The surface that the binder came to cover, on the BRCT domain of Saccharomyces cerevisiae Replication factor C subunit 1, was mostly loop, with short stretches of helix and strand. It mixed charged residues, chiefly lysines, with nonpolar leucines and isoleucines.

The target sequence was: GKPNCLLGLTIVFTGVLPTLERGASEALAKRYGARVTKSISSKTSVVVLGDEAGPKKLEKIKQLKIKAIDEEGFKQLIAGMPAEGGDGEAA

The binder was an antibody Fv that began as: VH: QVQLVQSGAEVKKPGASVKVSCKASGYTFTDYQINWVRQAPRQGLEWMGMIVIEEGRARYAQKFKDRVTMTRDTSTSTVYMELSSLRSEDTAVYYCARTSAGESSRGDLDYWGQGTLVTVSS VL: DIVMTQTPLSLSVTPGQPASISCRSSESLSYISGYNYLYWYLHKPGQPPQLLIYLASNRASGVPDRFSGSGSGTDFTLKISRVEAEDVGVYYCMQNLLLRYTFGGGTKVEIK

This is the structural model for those sequences.
Amino acid sequence: GKPNCLLGLTIVFTGVLPTLERGASEALAKRYGARVTKSISSKTSVVVLGDEAGPKKLEKIKQLKIKAIDEEGFKQLIAGMPAEGGDGEAA
Amino acid sequence: QVQLVQSGAEVKKPGASVKVSCKASGYTFTDYQINWVRQAPRQGLEWMGMIVIEEGRARYAQKFKDRVTMTRDTSTSTVYMELSSLRSEDTAVYYCARTSAGESSRGDLDYWGQGTLVTVSS
Amino acid sequence: DIVMTQTPLSLSVTPGQPASISCRSSESLSYISGYNYLYWYLHKPGQPPQLLIYLASNRASGVPDRFSGSGSGTDFTLKISRVEAEDVGVYYCMQNLLLRYTFGGGTKVEIK
């Protein structure tokens, strides 16, 4: 991923991701410039949602209409490309 | 009343820099994000980036990341956008716009400044 | 970046007749949350852009009910049930899926 590609984003991780452990995923996000928080709020840019996320967090995601992506979406955000084969950042 | 008031028109030569200001009022400045969007003559709207006011951290569109810097001054509730190495194709009206980040985090640009014309000519 | 394609490029409409504007995205704008992160703006000469529709189908405050948005995934439509003189301007769709905003190329609406 490009340096600072997550700059300006506030990210919350919740649930169990397929390949990244919580500490590793949070460290990766911080390394690329994101602010990582534990609580979901109206200031949250995106939630990275894994399996078995708590019901309170799922409810807040829906209530606040926060963008939720999976681990693959998070990896694509770091690579600077959209989820699914769009044009991508290289163009 | 939410209000975003921008600095006045600028005329610049190629290679120079321009710094446009956007003063916010009528809401809690640090709770929101401010975006910059421009429109060149006969062109559509183009997002340049945004700044998270509370942190003072910015996210830039890839096209502009090497030439744009966004900053803010919380004591004056003002955001600045500086674009360097200007070219004639940077001639445009530049808008600041607030992200709707209140209770719903809708993500729309709900309030816009009046626009600042920047003309780049030799 | 997600590419937004609008059709038509322009419309010339008799007052009181309907108008329809299409917006297609290069990627789905619908995520796990179930919302479509698609927005419609009207840009009149001499004014900043004005929000009409947020999250694909919700009218912004003060927007007349003759404006409606629909669609999901990659295909979205703005409809004006009866075009009025004050509706003249350039309409833009915008996406905000991953905080990398992109706009469609615009659709100019004129009265004939």

All structures and binding outcomes were computed, and none was measured. Numbering is sequential along each chain and follows no antibody scheme. Binder residues are marked VH or VL, and unmarked residues belong to the target. Each round modified the current lead, initially the starting design, which could not be placed confidently on the target.

Round 1 changed VH Arg57 to Lys and VL Tyr37 to Trp, and predicted binding strength seemed about level with that of the current lead. Keeping a positive charge in CDR-H2 while enlarging an aromatic ring in CDR-L1 left the pose unresolved, and neither change was kept.

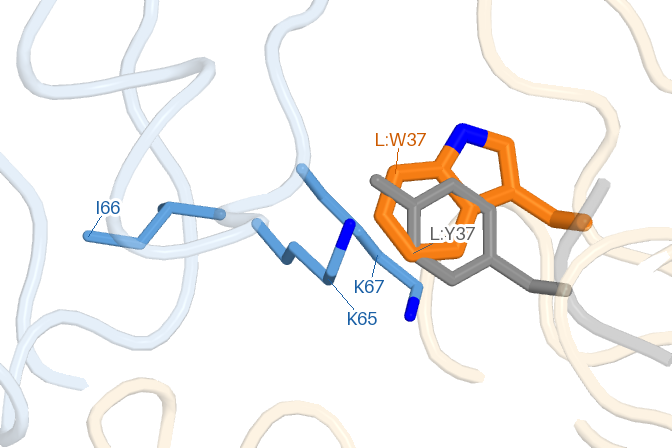
VL Tyr37 to Trp is shown with the old side chain in gray, the new one in orange, and target Lys65, Ile66 and Lys67 in blue. Dashes in these pictures mark polar contacts in a single prediction; the text goes by what most predictions agree on, which may be fewer bonds.

In round 2, VH Arg57 to Glu with VL Tyr37 to Trp was predicted to make the binder neither tighter nor looser. Reversing the CDR-H2 charge yielded no reliable pose either, so the starting design stayed.

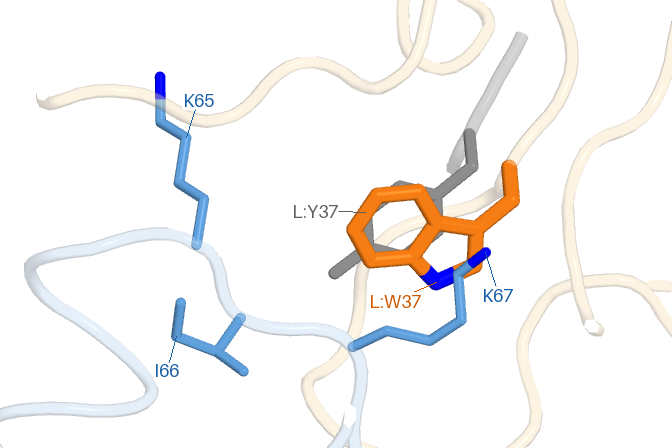
VL Tyr37 to Trp appears beside target Lys65, Ile66 and Lys67.

With VH Ser104 to Gly and VL Tyr35 to Asn in place in round 3, modelled binding was as poor as the current lead's. These smaller side chains in CDR-H3 and CDR-L1 gave no dependable contacts and were set aside.

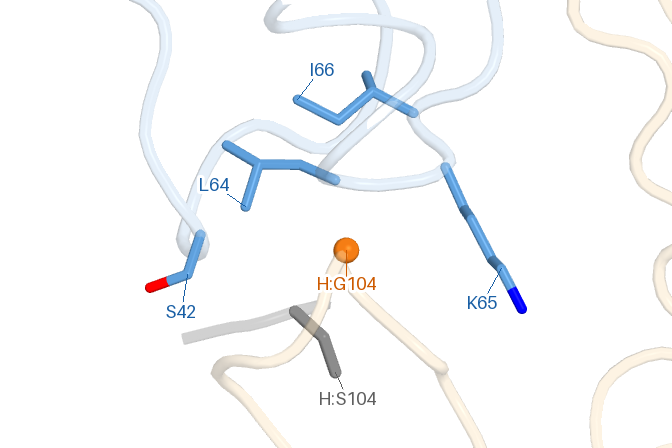
VH Ser104 to Gly is drawn with target Ser42, Lys65 and Ile66, the old binder overlaid on the new pose.

For VH Glu54 to Gln and VH Ser104 to Asp, in round 4, the prediction was no change in binding. In effect a negative charge moved from CDR-H2 to CDR-H3, but placement remained uncertain and the pair was dropped.

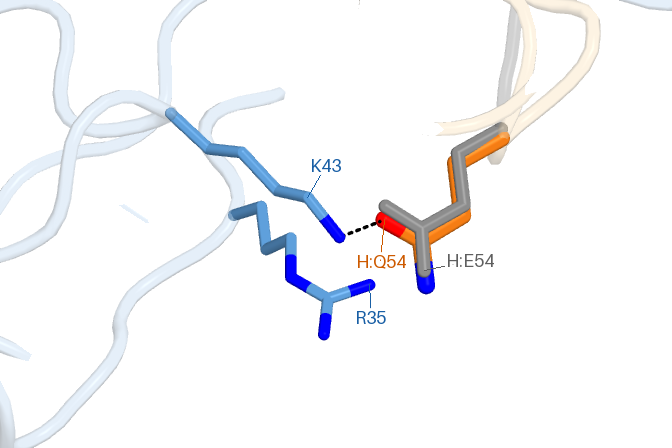
VH Glu54 to Gln is shown with target Arg35 and Lys43.

Round 5 changed VL Ser33 to Val and VL Tyr35 to Asp, and computed binding resembled that of the current lead, remaining poor. Adding a branched nonpolar group and an acid to CDR-L1 did not settle the pose, and neither was retained.

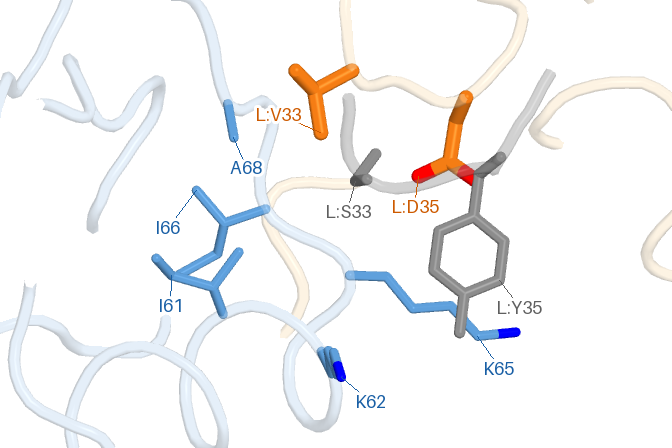
VL Ser33 to Val and VL Tyr35 to Asp appear with target Ile61, Lys62 and Lys65.

Round 6 changed VL Tyr31 to Asp and VL Ile32 to Leu, and the predicted hold on the target was firmer than the current lead's. A defined pose emerged. In CDR-L1, VL Asp31 lay against Lys67 and hydrogen-bonded to the Ala68 backbone. VL Leu32 nestled against Leu49, Ala68, Ile69 and Asp70, with a main-chain hydrogen bond to the backbone of Ala68. A short hydrogen-bond acceptor beside a leucine plausibly suited this mix of accessible backbone and nonpolar side chains, although neither change could be credited alone. This variant became the current lead.

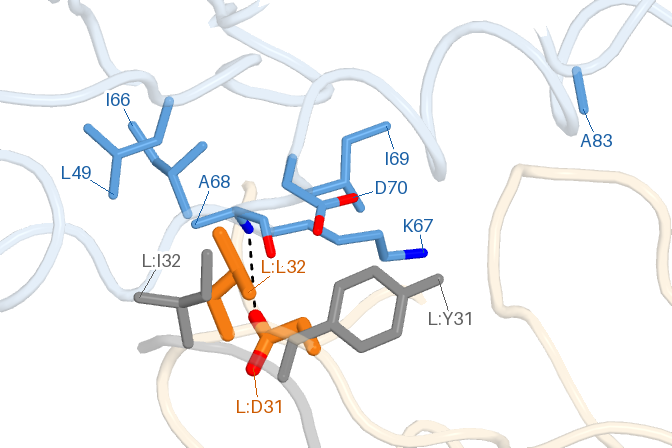
VL Tyr31 to Asp and VL Ile32 to Leu are shown with target Leu49, Lys67, Ala68, Ile69 and Asp70.

In round 7, predicted binding strength for VH Val52 to Thr with VL Tyr35 to Asn seemed lower than for the current lead. VH Val52 had rested on Gly8 and VL Tyr35 on Lys65, whereas the variant could not be placed reliably. Both changes removed nonpolar surface, which may have weakened that packing. They were discarded.

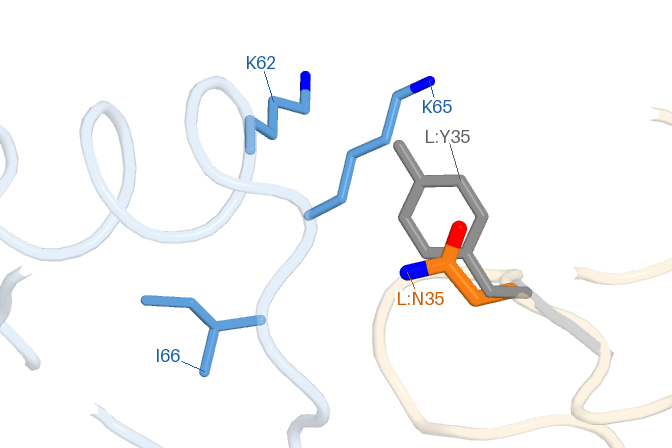
VL Tyr35 to Asn is drawn beside target Lys62, Lys65 and Ile66.

VL Asp31 to Val with VL Arg100 to Leu, in round 8, was expected to give a looser binder. The pose became uncertain, and the pair was rejected. VL Arg100, in CDR-L3, had made no steady contact, while VL Asp31 had touched Lys67 and bonded to Ala68. Valine's inability to form side-chain hydrogen bonds was therefore a plausible but untested explanation.

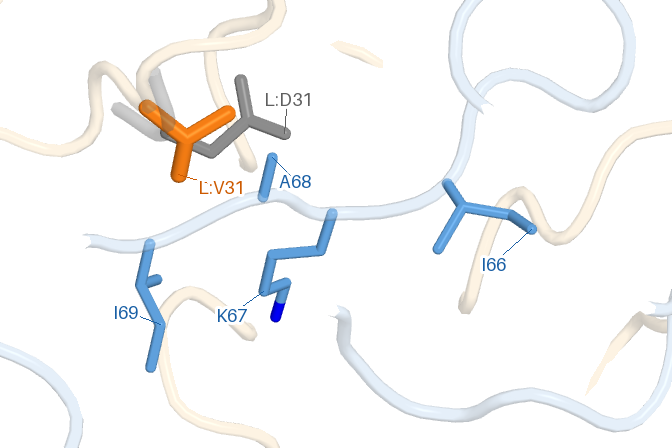
VL Asp31 to Val appears with target Ile66, Lys67, Ala68 and Ile69.

With VL Asp31 to Tyr and VL Tyr35 to Val in round 9, modelled binding was far weaker than for the current lead, which stood. The defined pose vanished even though VL Leu32 remained. Restoring a bulky ring near Ala68, removing the ring that lay on Lys65, or both could have been responsible.

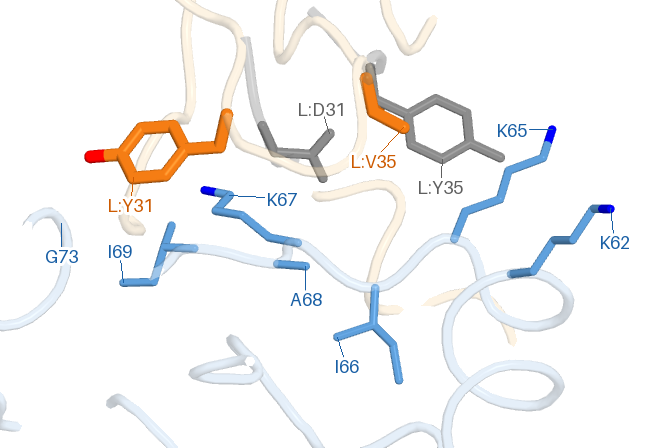
VL Asp31 to Tyr and VL Tyr35 to Val are shown with target Lys65, Lys67 and Ala68.

For VH Arg57 to Lys and VH Glu103 to Gly, in round 10, the prediction was an increase in binding. VH Lys57 leaned on Leu7 as the arginine had. VH Glu103 had lacked a steady partner, and the glycine only grazed Ser42, Thr44 and Ile66. The pose shifted, giving VH Arg106 a hydrogen bond to the Leu64 backbone. Meanwhile VH Arg59 lost its bond to the Leu7 backbone, VH Ser104 its packing on Ser42, and VL Asp31 its packing on Lys67. These exchanges did not clearly explain the gain, though glycine may have let CDR-H3 settle more easily. Both changes were carried forward.

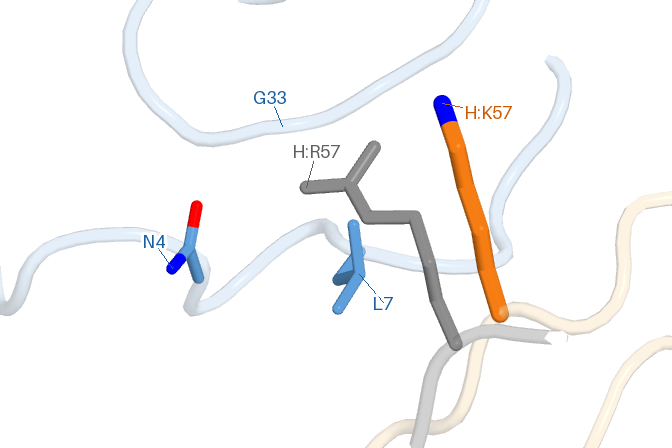
VH Arg57 to Lys is drawn with target Asn4, Leu7 and Gly33.

Round 11 changed VH Ser105 to Asn and VL Tyr35 to Asn, and computed binding trailed that of the current lead. VH Ser105 had packed against Lys65 and bonded to its backbone, but VH Asn105 bonded to the Thr44 backbone instead. VL Asn35 merely brushed Lys65 and Ile66. New contacts formed elsewhere, with Leu7, Gly8 and Gly88, while the VH Glu54 salt bridge to Lys43 and the VH Arg106 bond were lost. Reduced packing around Lys65 may have been the main cost, and neither change was kept.

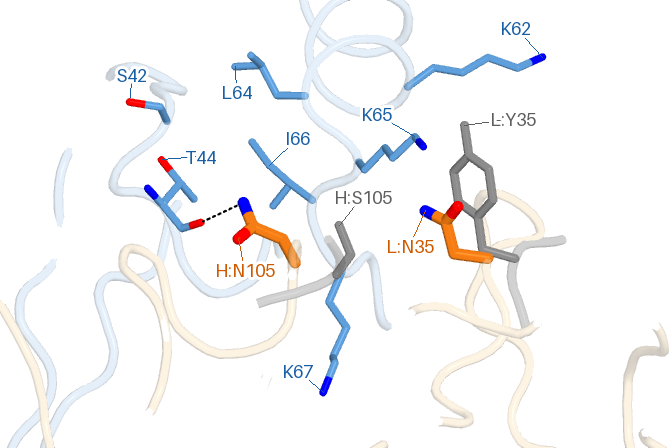
VH Ser105 to Asn and VL Tyr35 to Asn appear with target Thr44, Lys65 and Ile66.

Round 12 changed VL Ser33 to Thr and VL Leu97 to Phe, and the predicted hold was neither appreciably firmer nor looser. VL Ser33 had skimmed Ile61 and Ala68, whereas threonine pressed on Lys62. VL Phe97 kept the main-chain bond to Lys67 and added packing on Ile69. In the shifted pose, VH Arg59 reached Cys5 and VH Ser104 reached Ser45, but the Lys43 salt bridge and Leu64 bond disappeared. Gains and losses perhaps cancelled, and the current lead stayed.

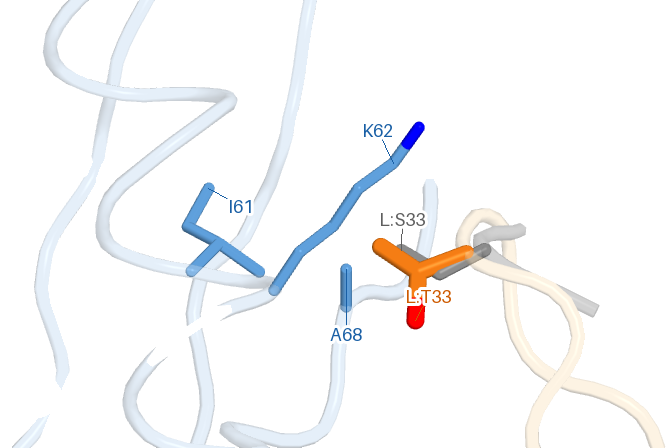
VL Ser33 to Thr is shown beside target Ile61, Lys62 and Ala68.

In round 13, predicted binding strength for VH Gly103 to Lys with VL Arg100 to Pro seemed far lower than for the current lead. Both original residues had made only glancing contacts, VL Arg100 with Gln76 and Leu77, yet no trustworthy pose survived. A long cationic side chain near a lysine-rich surface, or a proline constraining CDR-L3, might explain this. Both were dropped.

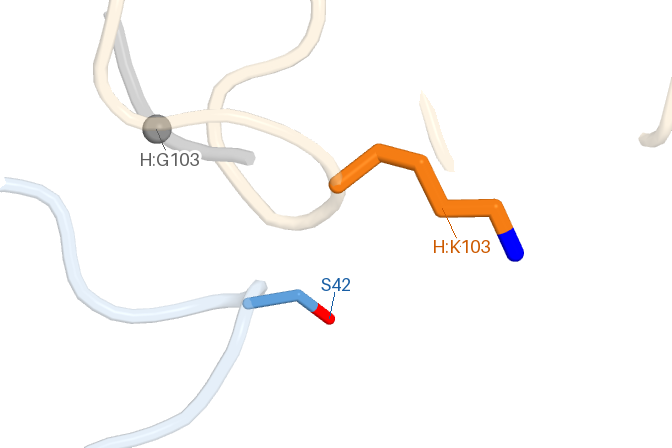
VH Gly103 to Lys is drawn with target Ser42, the old binder overlaid on the new pose.

VL Leu99 to Pro with VL Arg100 to Pro, in round 14, was predicted to make a much looser binder. VL Leu99 had sat against Leu9, and the variant had no dependable placement. Consecutive prolines restrict the backbone and remove its amide hydrogens, so they probably distorted CDR-L3 as well as sacrificing the leucine's contact. The current lead was unchanged.

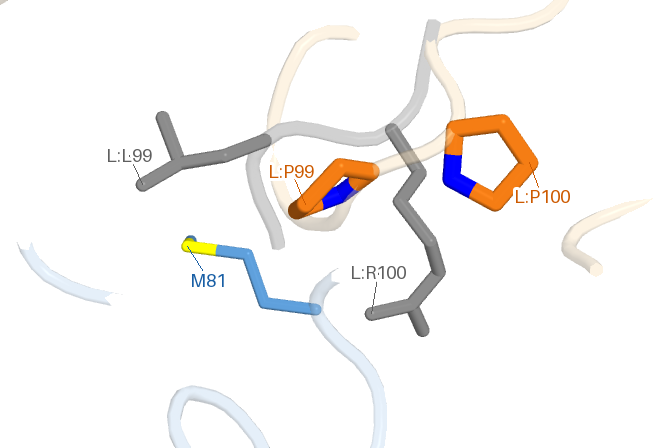
VL Leu99 to Pro and VL Arg100 to Pro appear with target Met81, the old binder overlaid on the new pose.

With VH Val52 to Asn and VH Glu55 to Ala in round 15, modelled binding was about the same as for the current lead. VH Asn52 still touched Gly8 and added a hydrogen bond to its backbone, while VH Ala55 gave up a salt bridge to Arg35. The pose moved, gaining packing on Lys43, Ala91 and Leu9 but losing CDR-H3 bonds to the Leu64 and Lys65 backbones. This apparently even trade was not adopted.

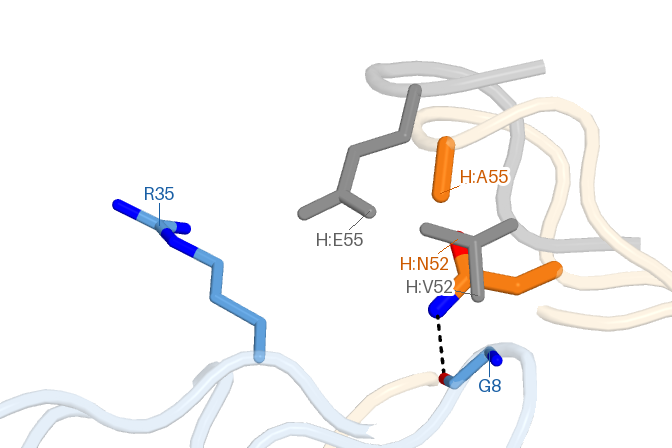
VH Val52 to Asn and VH Glu55 to Ala are shown with target Gly8 and Arg35.

For VH Ser104 to Gly and VL Tyr37 to Trp, in round 16, predicted binding increased. VL Tyr37 had lain against Lys67, and the larger indole covered Ile66 too. VH Ser104 had only grazed Lys67, and glycine made no steady contact. As the pose shifted, VL Leu98 met Gly73 and VL Leu99 met Leu77, although CDR-H3 lost its bonds to the Leu64 and Lys65 backbones. Broader nonpolar packing plausibly outweighed that loss, and both changes were kept without their contributions being separated. Each had appeared without benefit in other pairings on the starting design, suggesting that they needed each other or an established pose.

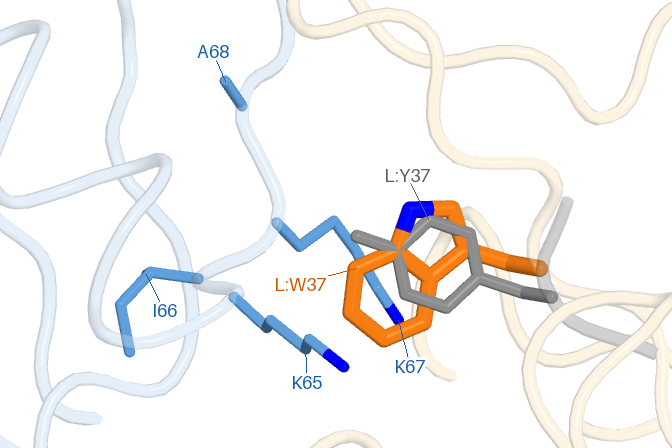
VL Tyr37 to Trp is drawn with target Lys65, Ile66, Lys67 and Ala68.

This variant was the best overall, with far better predicted binding than the starting design, though confidence in its modelled interface was only moderate. It carried VH Lys57, VH Gly103, VH Gly104, VL Asp31, VL Leu32 and VL Trp37.

Its sequence was: VH: QVQLVQSGAEVKKPGASVKVSCKASGYTFTDYQINWVRQAPRQGLEWMGMIVIEEGKARYAQKFKDRVTMTRDTSTSTVYMELSSLRSEDTAVYYCARTSAGGGSRGDLDYWGQGTLVTVSS VL: DIVMTQTPLSLSVTPGQPASISCRSSESLSDLSGYNWLYWYLHKPGQPPQLLIYLASNRASGVPDRFSGSGSGTDFTLKISRVEAEDVGVYYCMQNLLLRYTFGGGTKVEIK

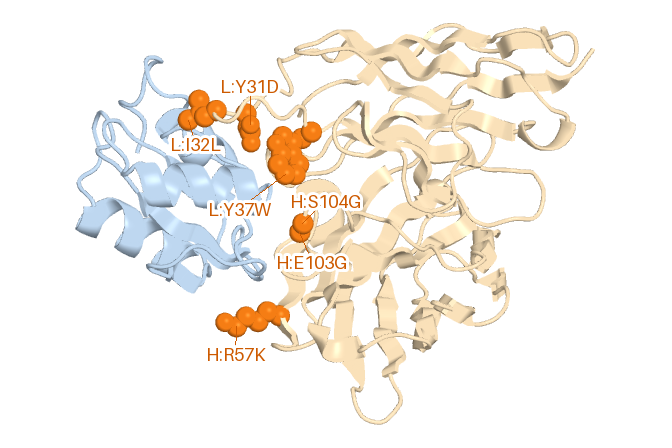
The whole final complex is shown with the target in pale blue, the binder in pale orange, and side chains differing from the start as orange spheres.

The predictions favored a binder that engaged target Lys65 to Asp70 through packing and backbone hydrogen bonds. In CDR-L1 this meant a short acceptor at VL Asp31, an aliphatic side chain at VL Leu32, and aromatic rings at VL Tyr35 and VL Trp37 lying against the lysines. In CDR-L3, VL Asn96 and VL Leu97 bonded to Lys67, VL Leu98 and VL Leu99 supplied nonpolar cover for Ile69, Gly73, Leu9 and Leu77, and VL Arg100 bonded to the Gln76 and Leu77 backbones. CDR-H2 contributed compact VH Val52 on Gly8, acidic VH Glu54 opposite Lys43, and the long side chains of VH Lys57 and VH Arg59 on Leu7. In CDR-H3, glycines were favored just before VH Ser105, which rested on Lys65. With the caveat that every change was tested in a pair, the predictions argued against replacing VL Asp31 with valine or tyrosine, shrinking VL Tyr35, putting lysine at VH position 103, or introducing proline into CDR-L3.